Client: Which surface of the target does the binder cover? The target is a HicB-like antitoxin domain protein from Selenomonadaceae, and the design is a 74-residue minibinder.

Target sequence: MKHYYPAVFETAEEGGYTVTIPDIEGCFTEGRTLEQAMWMAQDAIGCMLEGTDEKDYPRARGVKSVDTSEFADCFVTLVEFDRQIYEQRCRDILIAREQLAALA

Starting binder: LREIAKDPRAFRRAMYEAAGAARRSAAGLERFRELIELLRELIESGEINEFFNPPDPARYLRAAETILARLERR

The two are predicted to dock like this:
């Protein structure tokens, strides 16, 4: 099942973005590009929601309901989260790390 | 404390839980500050390695410091 969380993408001084996900308390990440920041946001959501039943996931507010007053240069857009996609990414990363360790 | 560095997802989860608690309490804010300092130390010592899921720990540290600074302004 796909879930859509609003996220605040704040421009970082060194380039790229700092990302905050208000409906998942404490959840933040970063990315060097928009694409990487989106990927890392999905990963951060999965990290926080690991072990949580999908029926108990935090409810997402609408994009317009996000208060951006504490952020300077930012925009808000939706981050799509799919638990099955997240879990496959985690397996793929583990496999890749094992392959690299075998080459050392 | 350093056992968390062996599992980068556990470390990030602890960081997020502390950041959330920091909005609710001074104890939570102190915990978040402690984890940020630990992350800085791990980066400087080289104990953060290729298993850390964010590929750029220095950028992640700066993002965490940005969140902390915002919380401390409240």
């Amino acid at each position: 099942m796909k879930h859509y969380y609003p996220a605040v993408f704040e421009t970082a001084e060194e380039g790229g973005y700092t990302v905050t996900i208000p409906d998942i308390e404490g959840c933040f990440t970063e990315g060097r590009t928009l694409e990487q920041a989106m990927w890392m946001a999905q990963d951060a959501i999965g990290c926080m929601l690991e072990g949580t039943d999908e029926k108990d996931y935090p409810r997402a507010r609408g994009v317009k309901s996000v208060d951006t007053s504490e952020f300077a240069d930012c925009f808000v857009t939706l981050v799509e989260f799919d638990r099955q996609i997240y879990e496959q990414r985690c397996r793929d990363i583990l496999i890749a790390r094992e392959q690299l360790a075998a080459l050392a | 404390l350093r056992e968390i560095a062996k599992d980068p997802r556990a470390f990030r989860r602890a960081m997020y839980e502390a950041a959330g608690a920091a909005r609710r309490s001074a104890a939570g804010l102190e915990r978040f500050r402690e984890l940020i300092e630990l992350l800085r130390e791990l980066i400087e010592s080289g104990e953060i390695n290729e298993f850390f899921n964010p590929p750029d720990p220095a950028r992640y540290l700066r993002a965490a410091e940005t969140i902390l600074a915002r919380l401390e302004r409240r």

Consultant: It covers several strands, their adjoining loops and a neighbouring helix, mainly using its own second and fourth helices. All structures and binding effects here are predicted by computation, not measured in a laboratory. Each candidate is compared with the parent sequence, the best binder so far, and its mutations carry forward only if it does better.

Client: Would R13A+G20H+F51Y strengthen the binder's grip?

Consultant: No, the predicted grip is much weaker. Ala13 loses the arginine's hydrogen bonds to the target backbone at Cys47 and Glu50. His20 bonds to target Glu25, but binder Arg24 loses its salt bridge there, while Tyr51 reaches target Arg97. The new contacts apparently fail to repay the losses.

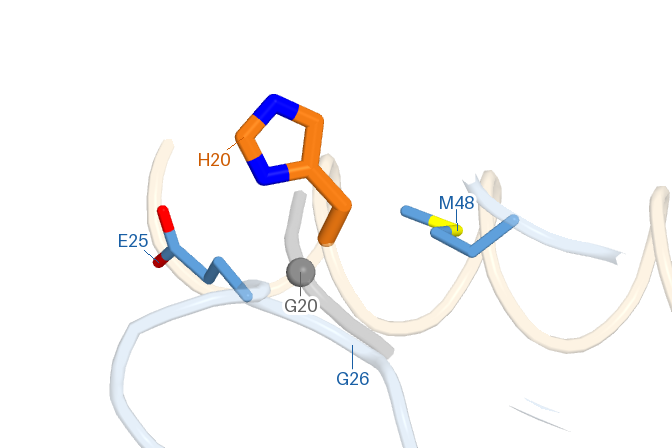
G20H near target Glu25, Gly26 and Met48, with the old side chain gray, the new one orange and target residues blue. Each close-up shows one of several predicted models, with close polar atoms joined by dashes; a bond that most other predictions lack is treated as absent in the text.

Client: In which direction does T66R move binding?

Consultant: Upward: predicted binding improves, and this becomes the parent sequence. Thr66, on helix 4, only grazes target Glu10. Arginine lies against target Ala12, forms a salt bridge with Glu14 and hydrogen-bonds to Thr18, although binder Arg59 gives up that glutamate. A long, positive side chain seems to suit this acidic patch.

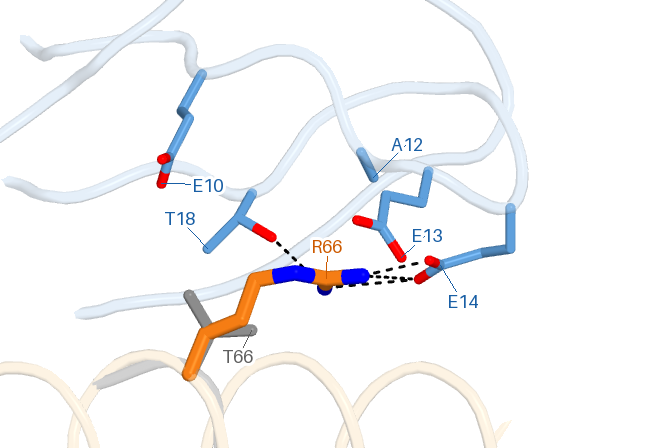
T66R beside target Glu10, Ala12, Glu14 and Thr18.

Client: Does R24K+R66S improve binding?

Consultant: No, it makes modelled binding worse. Lys24 preserves the salt bridge to target Glu25, but Ser66 loses the arginine's contacts with target Ala12, Glu14 and Thr18. The short serine is the likelier cause, even though binder Arg59 pairs with that Glu14 again.

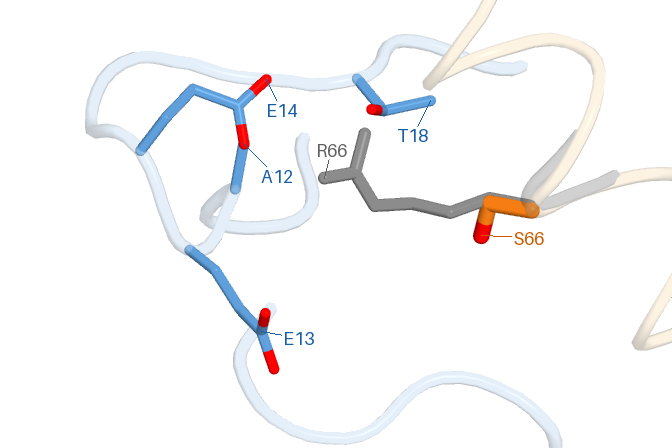
R66S beside target Ala12, Glu14 and Thr18.

Client: What is the net effect of F51V+N53D?

Consultant: Essentially none is predicted, so the parent sequence stays. In this binder loop, Val51 loses contact with target Arg97. Asp53 gives up a contact with target Trp39 and a hydrogen bond to target Asp43, placing like charges together instead. These changes look unfavorable and do not explain the neutral result.

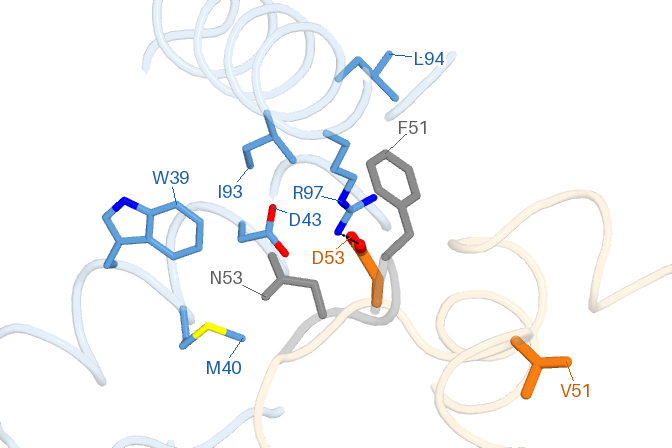
F51V+N53D near target Trp39, Asp43 and Arg97.

Client: Would R23Q+R24H+N53I tighten the grip?

Consultant: Yes, computed binding strengthens, and all three enter the parent sequence. Gln23 brushes target Glu25 and Gly26, where arginine has no lasting contact. His24 replaces the salt bridge to target Glu25 with a hydrogen bond and close packing. Ile53 trades target Trp39 and Asp43 for Met40, a plausible hydrophobic partner. No single mutation can take the credit.

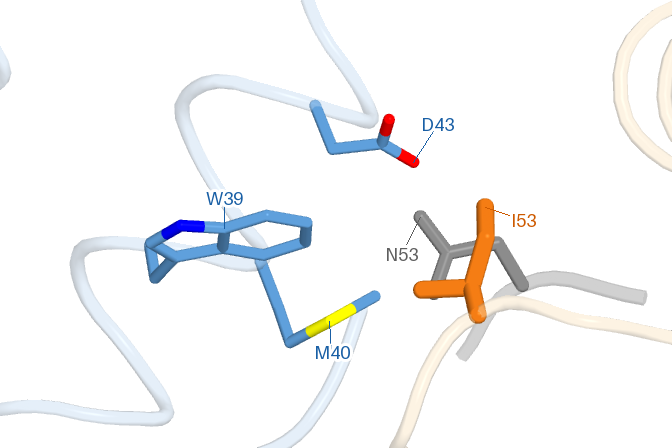
N53I near target Trp39, Met40 and Asp43.

Client: Which way does binding go with G20Q+R62V+A64M?

Consultant: Sharply downward in the prediction. Val62 loses the salt bridge to target Glu14, while Met64 meets target Phe28 as alanine does. Gln20 bonds to the backbone of target Glu25, but binder Tyr16 loses target Gly26 and Cys27. Both the missing charge and extra bulk at position 20 may contribute.

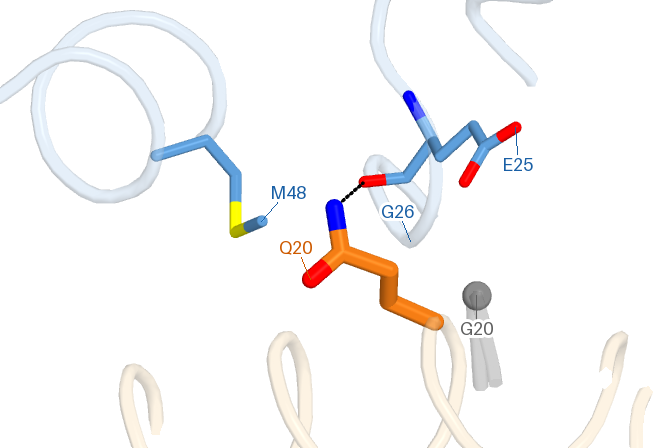
G20Q near target Glu25, Gly26 and Met48.

Client: Does R9F+R59E improve binding?

Consultant: No, predicted binding is far worse. Binder Arg59 bonds to the target backbone at Gly15 and Gly31 and pairs with target Glu30. Glutamate loses those bonds and sits near target Glu14 and Glu30, which probably repel it. Phe9 also exchanges polar bonds to target Glu50 and Tyr86 for hydrophobic contact with Cys90, Ile93 and Leu94, so the blame may be shared.

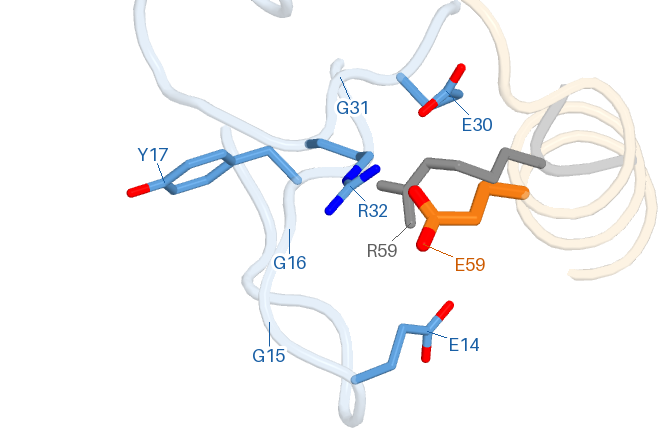
R59E among target Glu14, Gly15, Glu30, Gly31 and Arg32.

Client: What does R13K+F32V+Y60R do overall?

Consultant: It gives a large net loss in modelled binding. Lys13 drops the hydrogen bond to the backbone of target Glu50. Binder Phe32 and Tyr60 both rest against target Phe28, and neither replacement does. Stripping aromatic neighbours from that ring is a likely part of the cost.

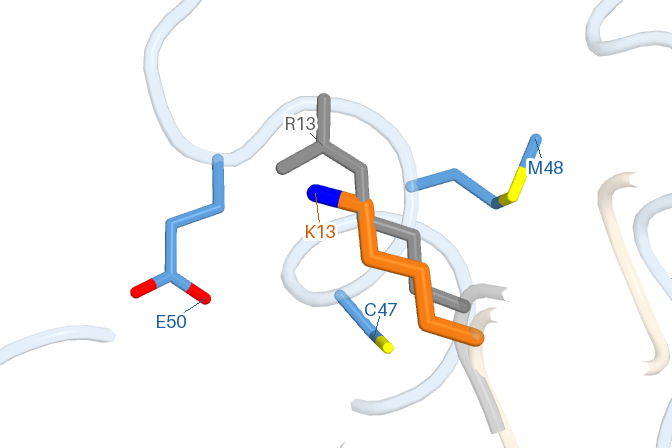
R13K near target Cys47, Met48 and Glu50.

Client: Would Y16F+Y60F strengthen the hold?

Consultant: Yes, it is predicted to, and both join the parent sequence. Each mutation removes a hydroxyl. Phe16 forfeits a hydrogen bond to the backbone of target Phe28 but stays nestled among target Gly26, Cys27, Phe28, Ala44, Cys47 and Met48. Phe60 still meets target Phe28, now joined by binder Ala63. This largely nonpolar patch may prefer a plain ring at one or both positions.

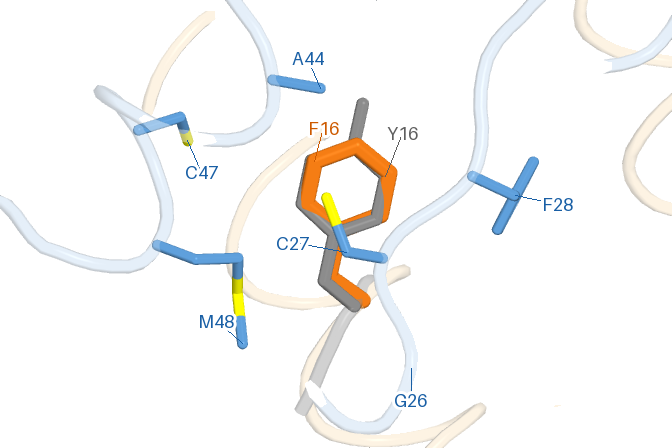
Y16F among target Gly26, Cys27, Phe28, Ala44, Cys47 and Met48.

Client: For I4L+I67V, what is the direction of any change?

Consultant: Upward: computed binding improves, and the parent sequence takes both. Binder position 4, on helix 1, has no lasting target contact either way, and Val67 touches target Phe28 as isoleucine does. The contacts do not explain the gain.

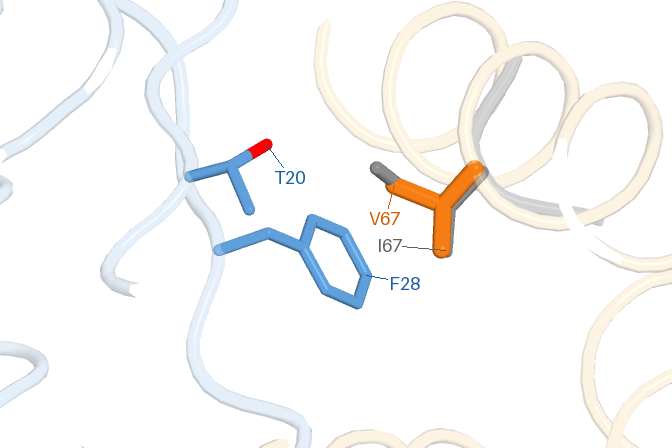
I67V beside target Thr20 and Phe28.

Client: Is binding better with M15I+F16H+G20T?

Consultant: No, it is expected to be worse. Ile15 only skims target Phe28, which methionine rests against. His16 bonds to the backbone of target Gly26 but keeps close packing only with target Phe28 and Met48. Thr20 adds a bond to the backbone of target Glu25. The polar gains seem not to offset the reduced hydrophobic contact.

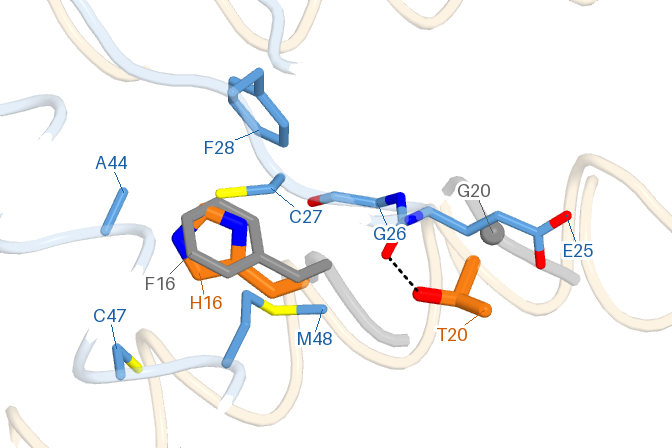
F16H+G20T near target Glu25, Gly26, Phe28 and Met48.

Client: What is the net effect of Q23R+F51D+I53V?

Consultant: A net loss in predicted binding. Arg23 loses glutamine's light touch on target Glu25 and Gly26, and Val53 no longer brushes target Met40. Asp51 gains a salt bridge with target Arg97, the residue phenylalanine leans on. These contacts offer no clear cause, but a new salt bridge evidently does not guarantee improvement.

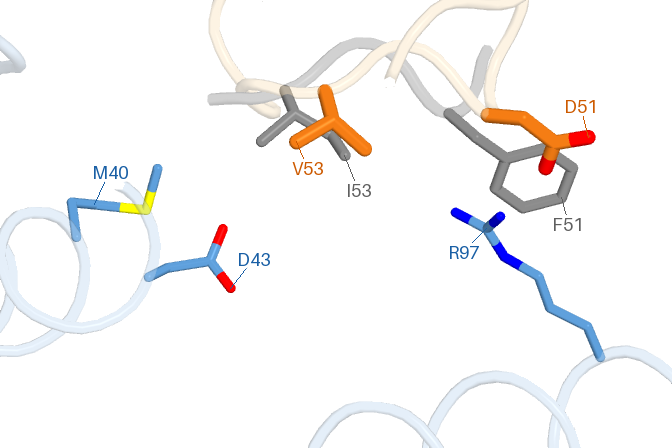
F51D+I53V near target Met40, Asp43 and Arg97.

Client: Would F60Y strengthen the grip?

Consultant: No, it greatly weakens the modelled grip. Either ring contacts target Phe28, but with tyrosine, binder Met15 loses that residue and binder Arg13 no longer lies against target Cys47. This lone reversal shows that the parent sequence prefers Phe60, perhaps because the hydroxyl is hard to accommodate without disturbing nearby packing.

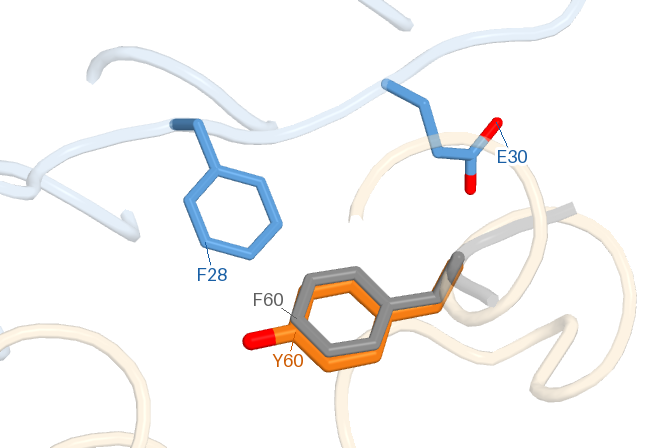
F60Y beside target Phe28 and Glu30.

Client: In which direction does F16T+R59Y shift binding?

Consultant: Steeply downward, as predicted. The small Thr16 retains only target Phe28 and Met48 from the ring's partners. Tyr59 hydrogen-bonds to target Arg32 but loses arginine's backbone bonds and its salt bridge with target Glu30. Binder Arg62 also loses its bridge to target Glu14. Either mutation could be costly.

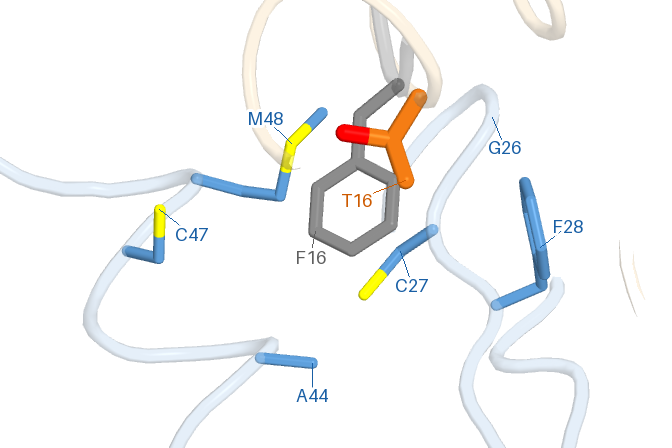
F16T among target Gly26, Cys27, Phe28, Ala44, Cys47 and Met48.

Client: Does F16H+F51Q improve binding?

Consultant: No, computed binding gets worse. Gln51 keeps the contact with target Arg97. His16 again bonds to the backbone of target Gly26 while losing target Cys27, Ala44 and Cys47. That suggests the smaller, polar ring fills this site less well than phenylalanine, though the mutation is not isolated.

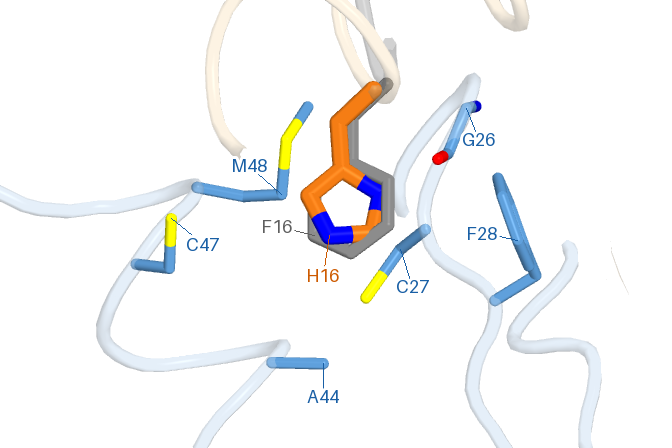
F16H among target Gly26, Cys27, Phe28, Ala44, Cys47 and Met48.

Client: What is the overall effect of R13Y+M15G?

Consultant: A large predicted loss. Tyr13 lies against target Cys47 and Met48 but lacks arginine's hydrogen bond to the Cys47 backbone. Gly15 removes the methionine side chain that meets target Phe28, and glycine may also destabilize the binder's second helix.

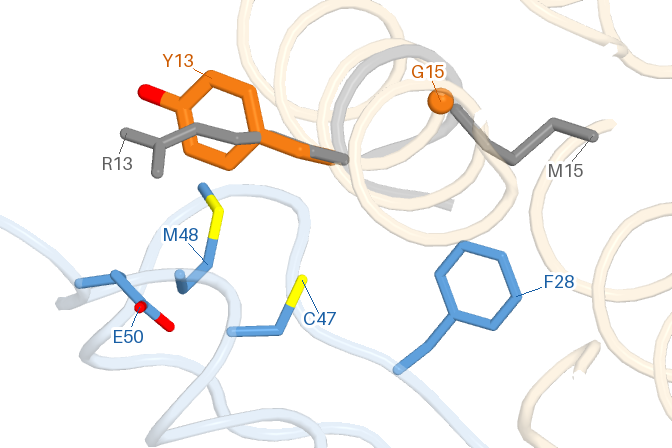
R13Y+M15G near target Phe28, Cys47, Met48 and Glu50.

Client: Would R9I give a firmer hold?

Consultant: No, the predicted hold weakens. Arg9 only grazes target Cys47, Tyr86 and Cys90, and isoleucine only grazes target Arg97. Binder Phe16 also loses target Cys27. Such small changes explain little, though removing a positive charge near an acidic target may matter.

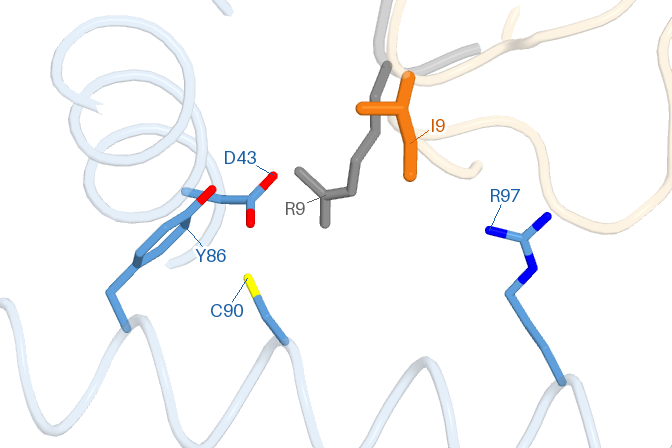
R9I near target Asp43, Tyr86, Cys90 and Arg97.

Client: Which way does F51L+R66E move binding?

Consultant: Far downward in the model. Leu51 still contacts target Arg97. Glu66 loses arginine's contacts with target Ala12, Glu14 and Thr18 and puts a negative charge near target Glu10. The charge reversal is the likelier cause, consistent with the poorer results when threonine or serine occupies this position.

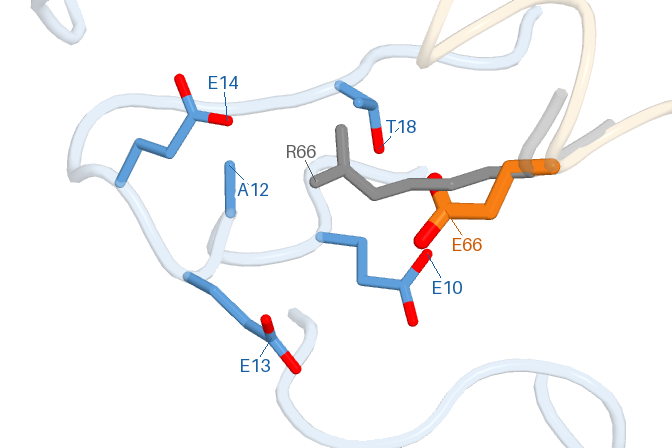
R66E beside target Glu10, Ala12, Glu14 and Thr18.

Client: Does R12E improve binding?

Consultant: No, it makes predicted binding worse. Binder Arg12, on helix 2, forms a salt bridge with target Asp43. Glutamate keeps the contact with target Cys47 but faces that aspartate with a like charge, probably turning attraction into repulsion.

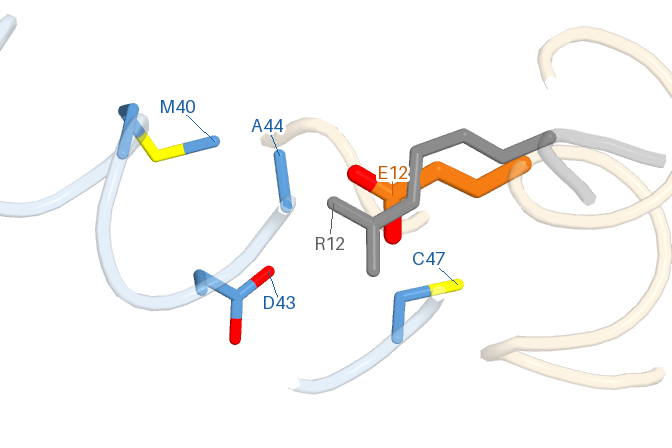
R12E near target Met40, Asp43, Ala44 and Cys47.

Client: Which design is best overall?

Consultant: The one carrying I4L+Y16F+R23Q+R24H+N53I+Y60F+T66R+I67V. It is predicted to bind far better than the starting binder, and its interface is modelled with confidence.

Final binder: LRELAKDPRAFRRAMFEAAGAAQHSAAGLERFRELIELLRELIESGEINEFFIPPDPARFLRAAERVLARLERR

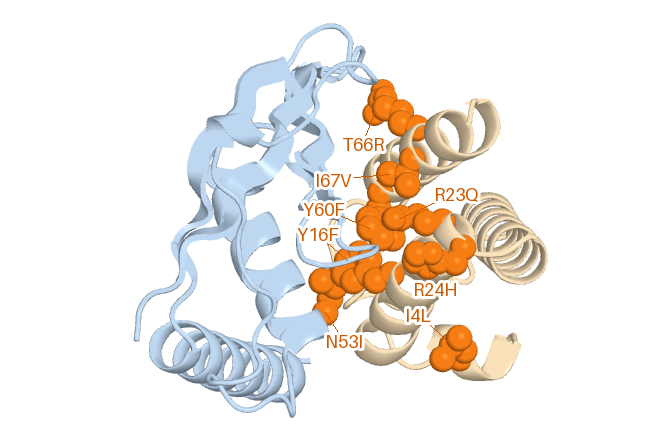
The whole final complex, with the target pale blue, the binder pale orange and side chains that differ from the start as orange spheres.

Client: So what does this target want from a binder?

Consultant: The predictions favor a hydrophobic centre around target Phe28. Binder Phe16 spans the site between that ring and the target helix bearing Ala44, Cys47 and Met48, while binder Met15, Phe32, Phe60, Ala63, Ala64 and Val67 also surround the ring. The clearest evidence is for phenylalanine over tyrosine at position 60.

Around that centre, they favor arginines facing acidic residues: binder Arg12 with target Asp43, binder Arg59 with target Glu30, and binder Arg62 and Arg66 with target Glu14. Single mutations support positions 12 and 66, and also arginine over isoleucine at 9. Binder Arg13 adds a hydrogen bond to the target backbone.

They disfavor glutamate at binder positions 12, 59 and 66, smaller or more polar replacements for Phe16, and thinning the packing around target Phe28. Every candidate that enlarges binder Gly20 also does worse. Most of these warnings rest on combined mutations, but together they suggest keeping the hydrophobic centre intact rather than trading it for extra hydrogen bonds.